User: The target is a DNA-binding HxlR family transcriptional regulator from Actinomycetes: MSIAIDVVGGKWKLHLMWVLAEGPQRFGQIRRLLTGVSEKVLAENLRHLEAAGVVHREIYPEIPPRVEYSLTPRGEELSEALSALEAWGDKHRDHVLSCELSTA

The starting binder is a nanobody: EVQVVESGGGLVQPGGSLRLSCAASGFKNFGLLVILGWYRQAPGNQHERVAIIFDDGTTDYPDSVKGRFTISRDNAKNTGYLQMNSLKSEDTAVYYCAAWDIKDDDKVYWGQGTQVTVSS

Predicted starting complex, target first:
């Protein structure tokens, strides 16, 4: 499996990349934008992306501490590459969906 | 329900050491989402950050305690610790453990505080 697939594989990581492309976000903000994700699943996916070096978690030492997630420079490069895949999907949406319907 | 309870405070001479404990119960995702911190407050002052330990084990300290204080955690026991070495009179304060579940952006769970007095 390619390194890129390992990084963004799964239901939520691509959505996370999209959300974070708009700028720094707090956990609650991300969760509200990703309807249906559980707290555990979101935390695990963010940690995976952080470990892969594509997401950065910043802590501001206020009381209470404020935590924000953002894309790293490596993450911004990956987001740009994913935009090309998104464009391909949009271009070929009708054909792909008709294949799925004929196999259902 | 979530509860945070400190212990280990006391009277110590300058240069001495103390170890504080923070028992954090009721969190479902303690090792995943919960950040622990120690704060202190001397009379007439606001709370001062003393140490933060993140869910991944990385730590943050202000310069006033760096090299002297060490925060740690045992996720299996839902417990945090603050090892305080080379204590000075200016370290005299009430020490509070704080637990913060990052899913709850605005909520911090505070302990009751434990007194640390450094006196010759």
């Amino acid at each position: 499996m390619s390194i890129a697939i390992d990084v963004v594989g799964g239901k939520w990581k691509l959505h996370l990349m999209w959300v974070l492309a708009e700028g720094p976000q707090r956990f609650g903000q991300i969760r509200r934008l990703l309807t249906g994700v559980s707290e555990k699943v979101l935390a695990e996916n963010l940690r995976h992306l952080e470990a892969a070096g594509v997401v950065h978690r910043e802590i501001y030492p206020e009381i209470p501490p404020r935590v924000e997630y953002s894309l790293t420079p490596r993450g911004e490069e990956l987001s740009e590459a994913l935009s090309a895949l998104e464009a391909w999907g949009d271009k070929h949406r009708d054909h792909v969906l008709s294949c799925e319907l004929s196999t259902a | 329900e979530v509860q945070v309870v400190e212990s280990g405070g006391g009277l110590v001479q300058p240069g001495g050491s103390l170890r504080l404990s923070c028992a954090a119960s009721g969190f479902k995702n303690f090792g995943l989402l919960v950040i622990l911190g120690w704060y202190r407050q001397a009379p007439g002052n606001q709370h001062e950050r003393v140490a933060i330990i993140f869910d991944d084990g990385t730590t943050d300290y202000p310069d006033s305690v760096k090299g002297r204080f060490t925060i740690s955690r045992d996720n299996a026991k839902n417990t945090g610790y603050l090892q305080m070495n080379s204590l000075k009179s200016e370290d005299t304060a009430v020490y509070y453990c704080a637990a913060w579940d990052i899913k709850d952006d605005d909520k911090v769970y505070w302990g009751q505080g434990t007194q640390v007095t450094v006196s010759s």

Where do they meet?

Model: Numbering runs sequentially along each chain, not by an antibody scheme. The binder's CDR3 lies against target Arg26, Phe27 and the stretch from Pro64 to Val67. CDR1 reaches target helix residues Phe27, Lys40 and Ala43, CDR2 meets Arg47, Arg57 and Ile59, and the framework touches the target loop at Pro61 and Ile63. All structures and binding outcomes here are predicted rather than measured.

User: Call the best design so far the parent, and evaluate the effect of binder Trp100 to Tyr on affinity.

Model: There is no discernible effect on predicted affinity. In CDR3, tryptophan rests against target Pro65, Arg66 and Val67, while tyrosine touches Pro64 and Pro65. Either ring seems to suit this proline-rich loop, and the parent stays.

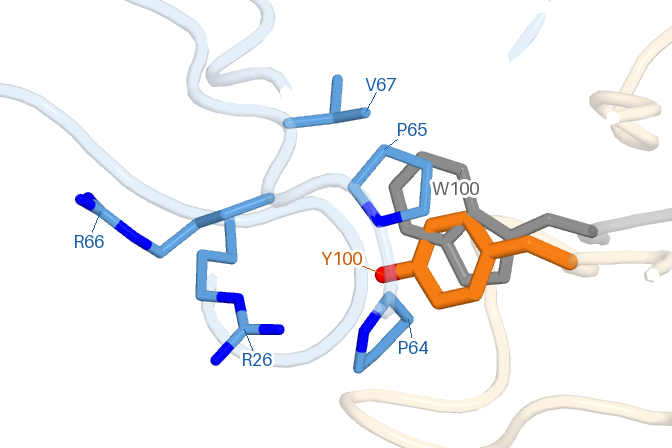
Trp100 to Tyr, with the old side chain gray, the new one orange, and target Arg26, Pro64, Pro65, Arg66 and Val67 blue. The close-ups each come from a single predicted structure, whose polar contacts are dashed; only those that persist from model to model count as bonds in the text.

User: After Gly31 to Trp, how well does the nanobody bind?

Model: Probably about as well as before, the prediction says. Neither residue holds a contact with the target from this CDR1 position, so the added bulk apparently goes unused. Glycine is kept.

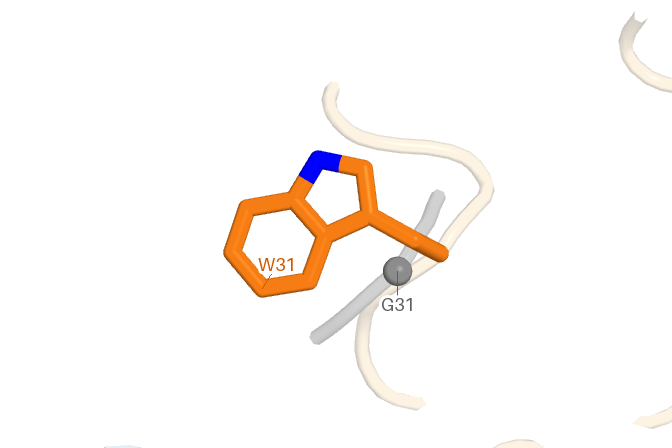
Gly31 to Trp, with no target residue near enough to draw.

User: Would Asp105 to Arg make a stronger or weaker binder?

Model: Weaker, as modelled. This CDR3 aspartate lies against target Arg26, so arginine could bring two positive charges together. That is an inference, since the mutant cannot be placed reliably on the target. The edit is dropped.

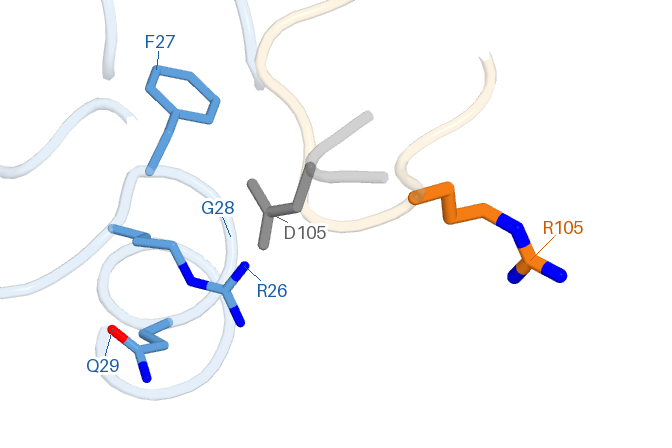
Asp105 to Arg, with target Arg26, Phe27, Gly28 and Gln29.

User: Does Asp55 to Lys improve binding?

Model: No, it makes predicted binding worse. Asp55 in CDR2 forms salt bridges with target Arg47 and Arg57, and lysine presumably turns that attraction into repulsion. The mutant's position on the target is uncertain, and the parent stands.

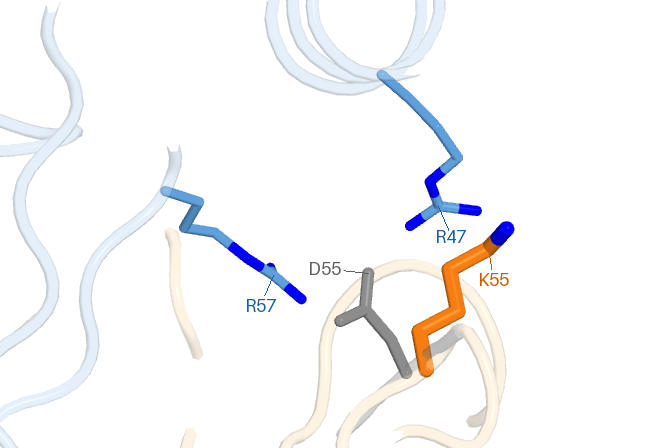
Asp55 to Lys, laid onto the parent's pose beside target Arg47 and Arg57.

User: Is Asp55 to Arg bad news for binding?

Model: Yes, binding is expected to suffer, and again no dependable arrangement emerges. Like lysine, arginine cannot replace the salt bridges to the two target arginines, which suggests that charge is the problem. Aspartate stays.

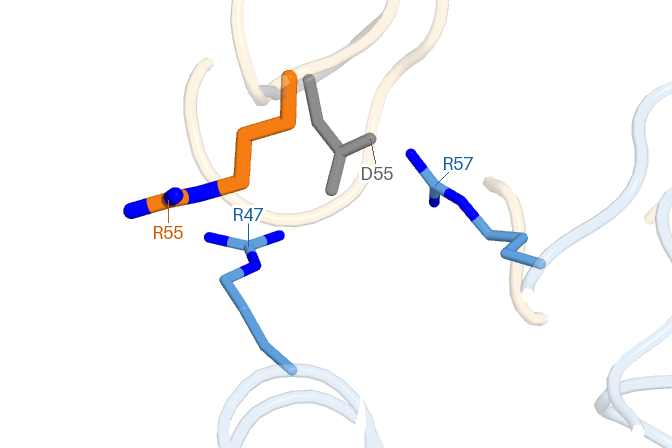
Asp55 to Arg, overlaid on the parent's pose with target Arg47 and Arg57.

User: Evaluate what Leu32 to Glu does to affinity.

Model: Computed affinity shows no clear change, so leucine remains. It sits in CDR1 against target Lys40 and Ala43, whereas glutamate only grazes Lys40. Binder Ile102 gains a contact with target Val67, which may offset the lost packing.

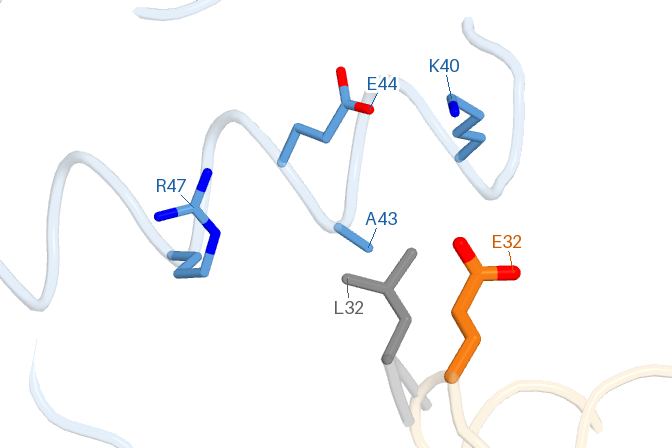
Leu32 to Glu, with target Lys40, Ala43, Glu44 and Arg47.

User: How well does it bind after Asn29 to His?

Model: It is expected to bind about as well as the parent. This CDR1 asparagine just brushes target Glu39, while histidine settles against Lys40. The fuller contact brings no evident benefit and is not carried forward.

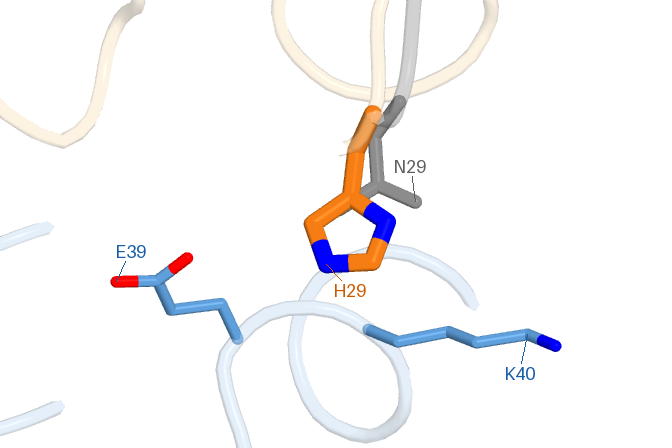
Asn29 to His, beside target Glu39 and Lys40.

User: With Val108 to Tyr, would you call the mutant stronger or weaker?

Model: Neither; it is predicted to be comparable. Both CDR3 side chains touch target Pro64. Binder Ile52 and Trp100 pick up target Ile59, and binder Asp56 gains a salt bridge to target Arg47, but binder Asp55 loses its bridge to target Arg57. These shifts may cancel, and valine is retained.

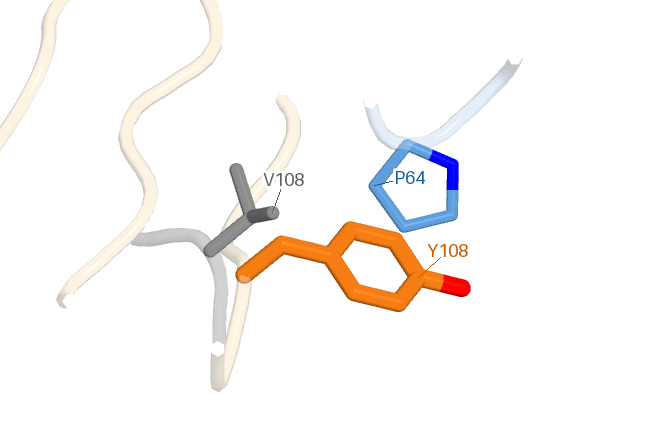
Val108 to Tyr, next to target Pro64.

User: Does Ile102 to Leu improve binding?

Model: Yes, predicted binding improves, and this mutant becomes the parent. Isoleucine at this CDR3 position leans on target Phe27, while leucine meets Val67 on a target strand. The two are equally large and both hydrophobic, so the different branching probably gives a better fit.

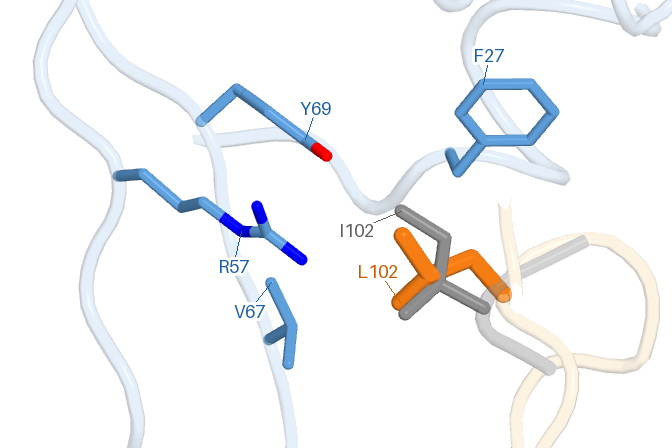
Ile102 to Leu, among target Phe27, Arg57, Val67 and Tyr69.

User: Frankly, is Leu33 to Val bad news?

Model: No, the prediction is neutral, and the parent is unchanged. The shorter CDR1 side chain keeps target Phe27 but lets go of Ala43, which seems dispensable. Elsewhere, binder Ile52 gains target Pro61, binder His47 loses target Ile63, and binder Asp101 nears the similarly charged target Glu39.

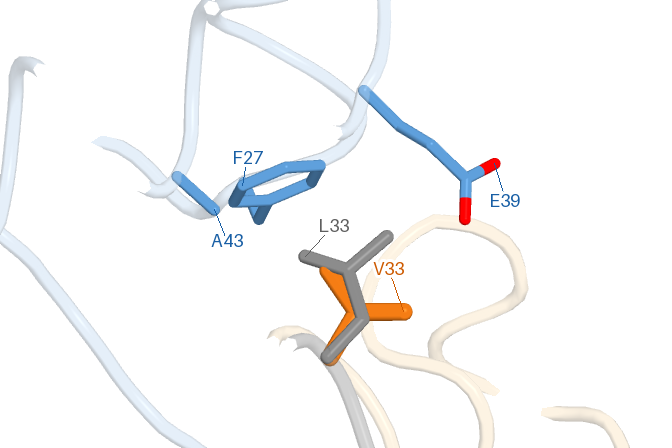
Leu33 to Val, with target Phe27, Glu39 and Ala43.

User: Evaluate the effect of Leu102 to Glu.

Model: Predicted affinity increases, making this the new parent. Glutamate keeps leucine's contact with target Val67, adds Phe27 and Tyr69, and hydrogen-bonds to that tyrosine. Its carbon stem plausibly supplies packing while its tip finds a polar partner.

Other shifts may contribute: binder Ile35 reaches target Val67, binder Arg49 touches target Pro61, and binder Tyr39 hydrogen-bonds to that proline's backbone. Binder Val108, however, leaves target Pro64.

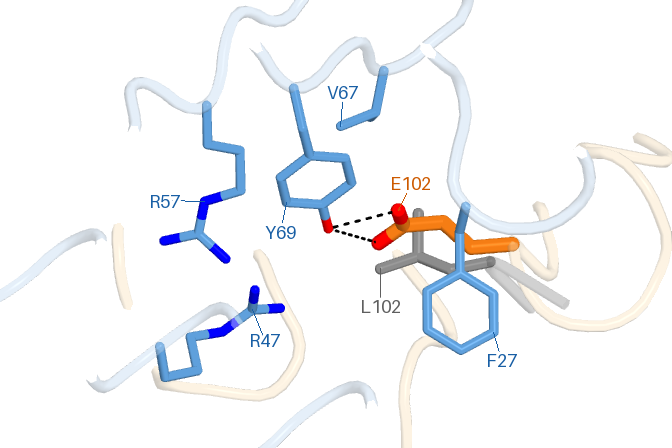
Leu102 to Glu, with target Phe27, Arg47, Arg57, Val67 and Tyr69.

User: After Asp60 to Phe, how well does it bind?

Model: Far less well, by prediction, so aspartate stays. This CDR2 residue has no lasting target contact, while phenylalanine lies against target Ile59 and Pro61. Binder Asp55 and Glu102 gain salt bridges to target Arg57, but binder Ile35, Tyr39 and His47 lose their links to target Val67, Pro61 and Ile63, respectively. The ring may disturb how the nanobody sits, though the contacts do not explain so large a drop.

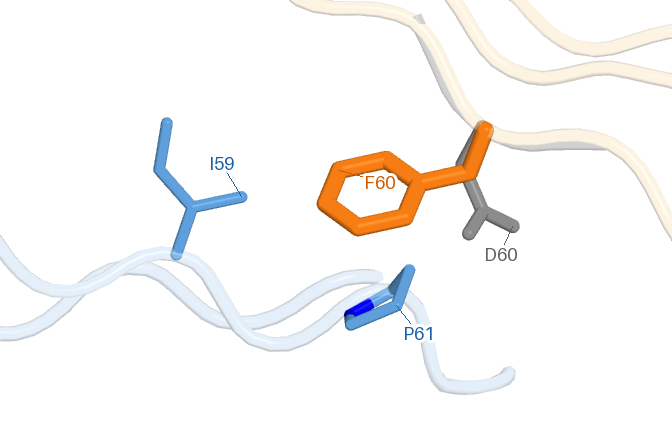
Asp60 to Phe, with the parent laid onto the mutant's pose near target Ile59 and Pro61.

User: If Trp100 to Ile were made, would the binder be stronger or weaker?

Model: Stronger, as computed, and the edit joins the parent. Tryptophan here touches target Ile59 and Pro65, while isoleucine keeps only Pro65. Binder Ile35 takes up target Ile59, and binder Arg49 trades its contact with target Pro61 for a hydrogen bond to the backbone of target Tyr60.

The smaller side chain may let its neighbors settle better. That apparently outweighs binder Tyr39 losing its hydrogen bond, binder Phe54 leaving target Val67, and binder Asp56 approaching the negative target Glu50.

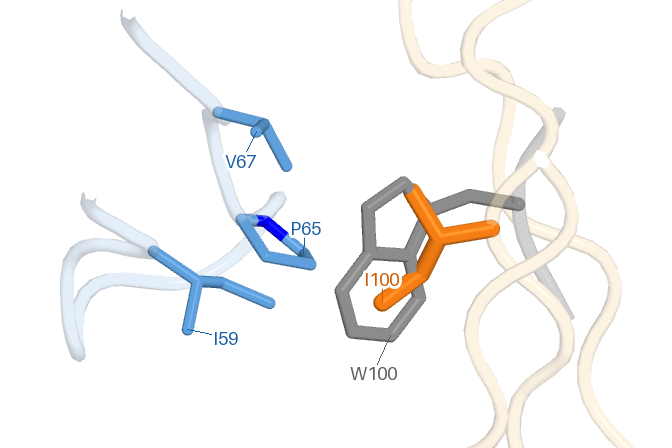
Trp100 to Ile, with target Ile59, Pro65 and Val67.

User: Does Leu32 to Ile improve binding?

Model: No, modelled binding is far worse, and leucine is kept. It spans target Glu39 and Lys40, while isoleucine holds only Lys40. The contacts just gained by binder Ile35 and Arg49 also disappear. Since glutamate is tolerated here in an earlier parent, the trouble may be isoleucine's branching next to the backbone more than lost packing.

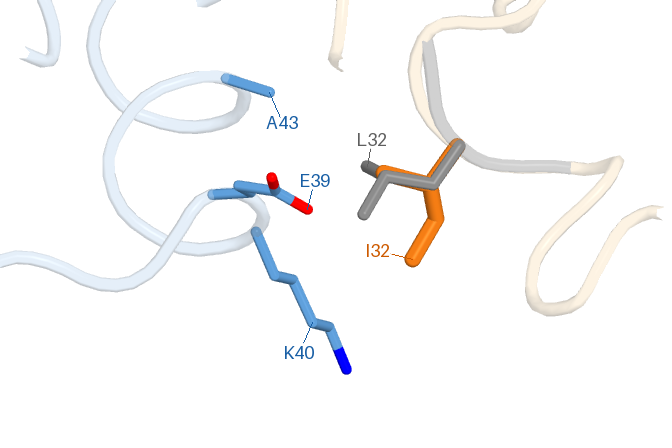
Leu32 to Ile, beside target Glu39, Lys40 and Ala43.

User: Is Ile52 to Val bad news for binding?

Model: No, it is predicted to be neutral. Both side chains reach target Ile59 from CDR2, so the extra carbon seems unnecessary. Binder Asp105 loses a backbone hydrogen bond with target Arg26 at no evident cost. The parent stands.

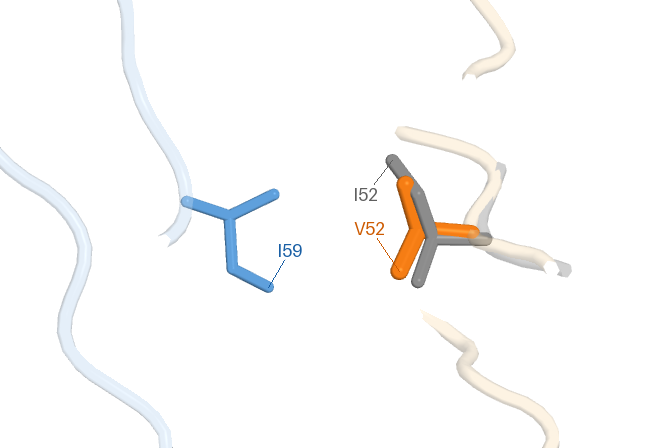
Ile52 to Val, next to target Ile59.

User: Evaluate how Thr58 to Asp affects affinity.

Model: Computed affinity is essentially unchanged, and threonine stays. Its hydrogen bond from CDR2 to target Arg57 becomes a salt bridge with aspartate. The cost of stripping water from the new charge may balance the added attraction.

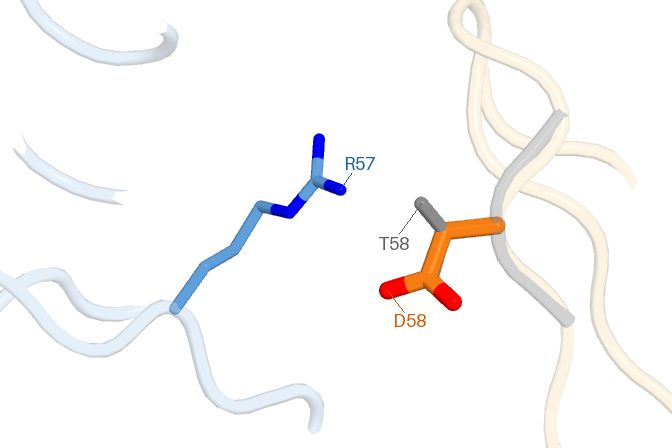
Thr58 to Asp, beside target Arg57.

User: Which design ranks highest overall?

Model: The one carrying Ile100 and Glu102: EVQVVESGGGLVQPGGSLRLSCAASGFKNFGLLVILGWYRQAPGNQHERVAIIFDDGTTDYPDSVKGRFTISRDNAKNTGYLQMNSLKSEDTAVYYCAAIDEKDDDKVYWGQGTQVTVSS

It is predicted to bind far better than the starting nanobody, with moderate confidence in the interface.

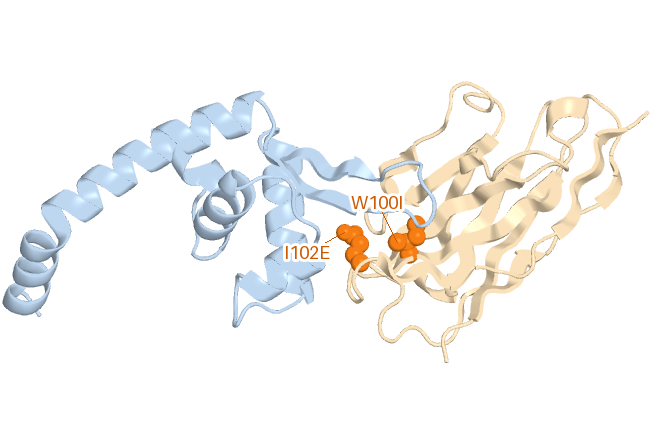
The whole complex, with the target pale blue, the binder pale orange, and binder Ile100 and Glu102 as orange spheres.

User: What does this target want from a binder?

Model: The predictions favor hydrophobic packing combined with well-placed acids. In CDR3, that means a compact Ile100 against target Pro65, and a Glu102 that touches target Val67 while hydrogen-bonding to Tyr69. Binder Asp55 pairs with target Arg47, and binder Asp105 with target Arg26 and Arg32.

Around them, binder Leu32 and Leu33 cover the target helices, binder Ile35, Ile52 and Phe54 gather on target Ile59, and framework Tyr39, His47 and Trp110 meet target Ile63. Valine appears adequate at binder positions 33 and 52.

The predictions disfavor positive charge at binder positions 55 and 105, and especially phenylalanine at 60 or isoleucine at 32. An added contact alone is no assurance of better predicted binding, because the rest of the interface can shift with it.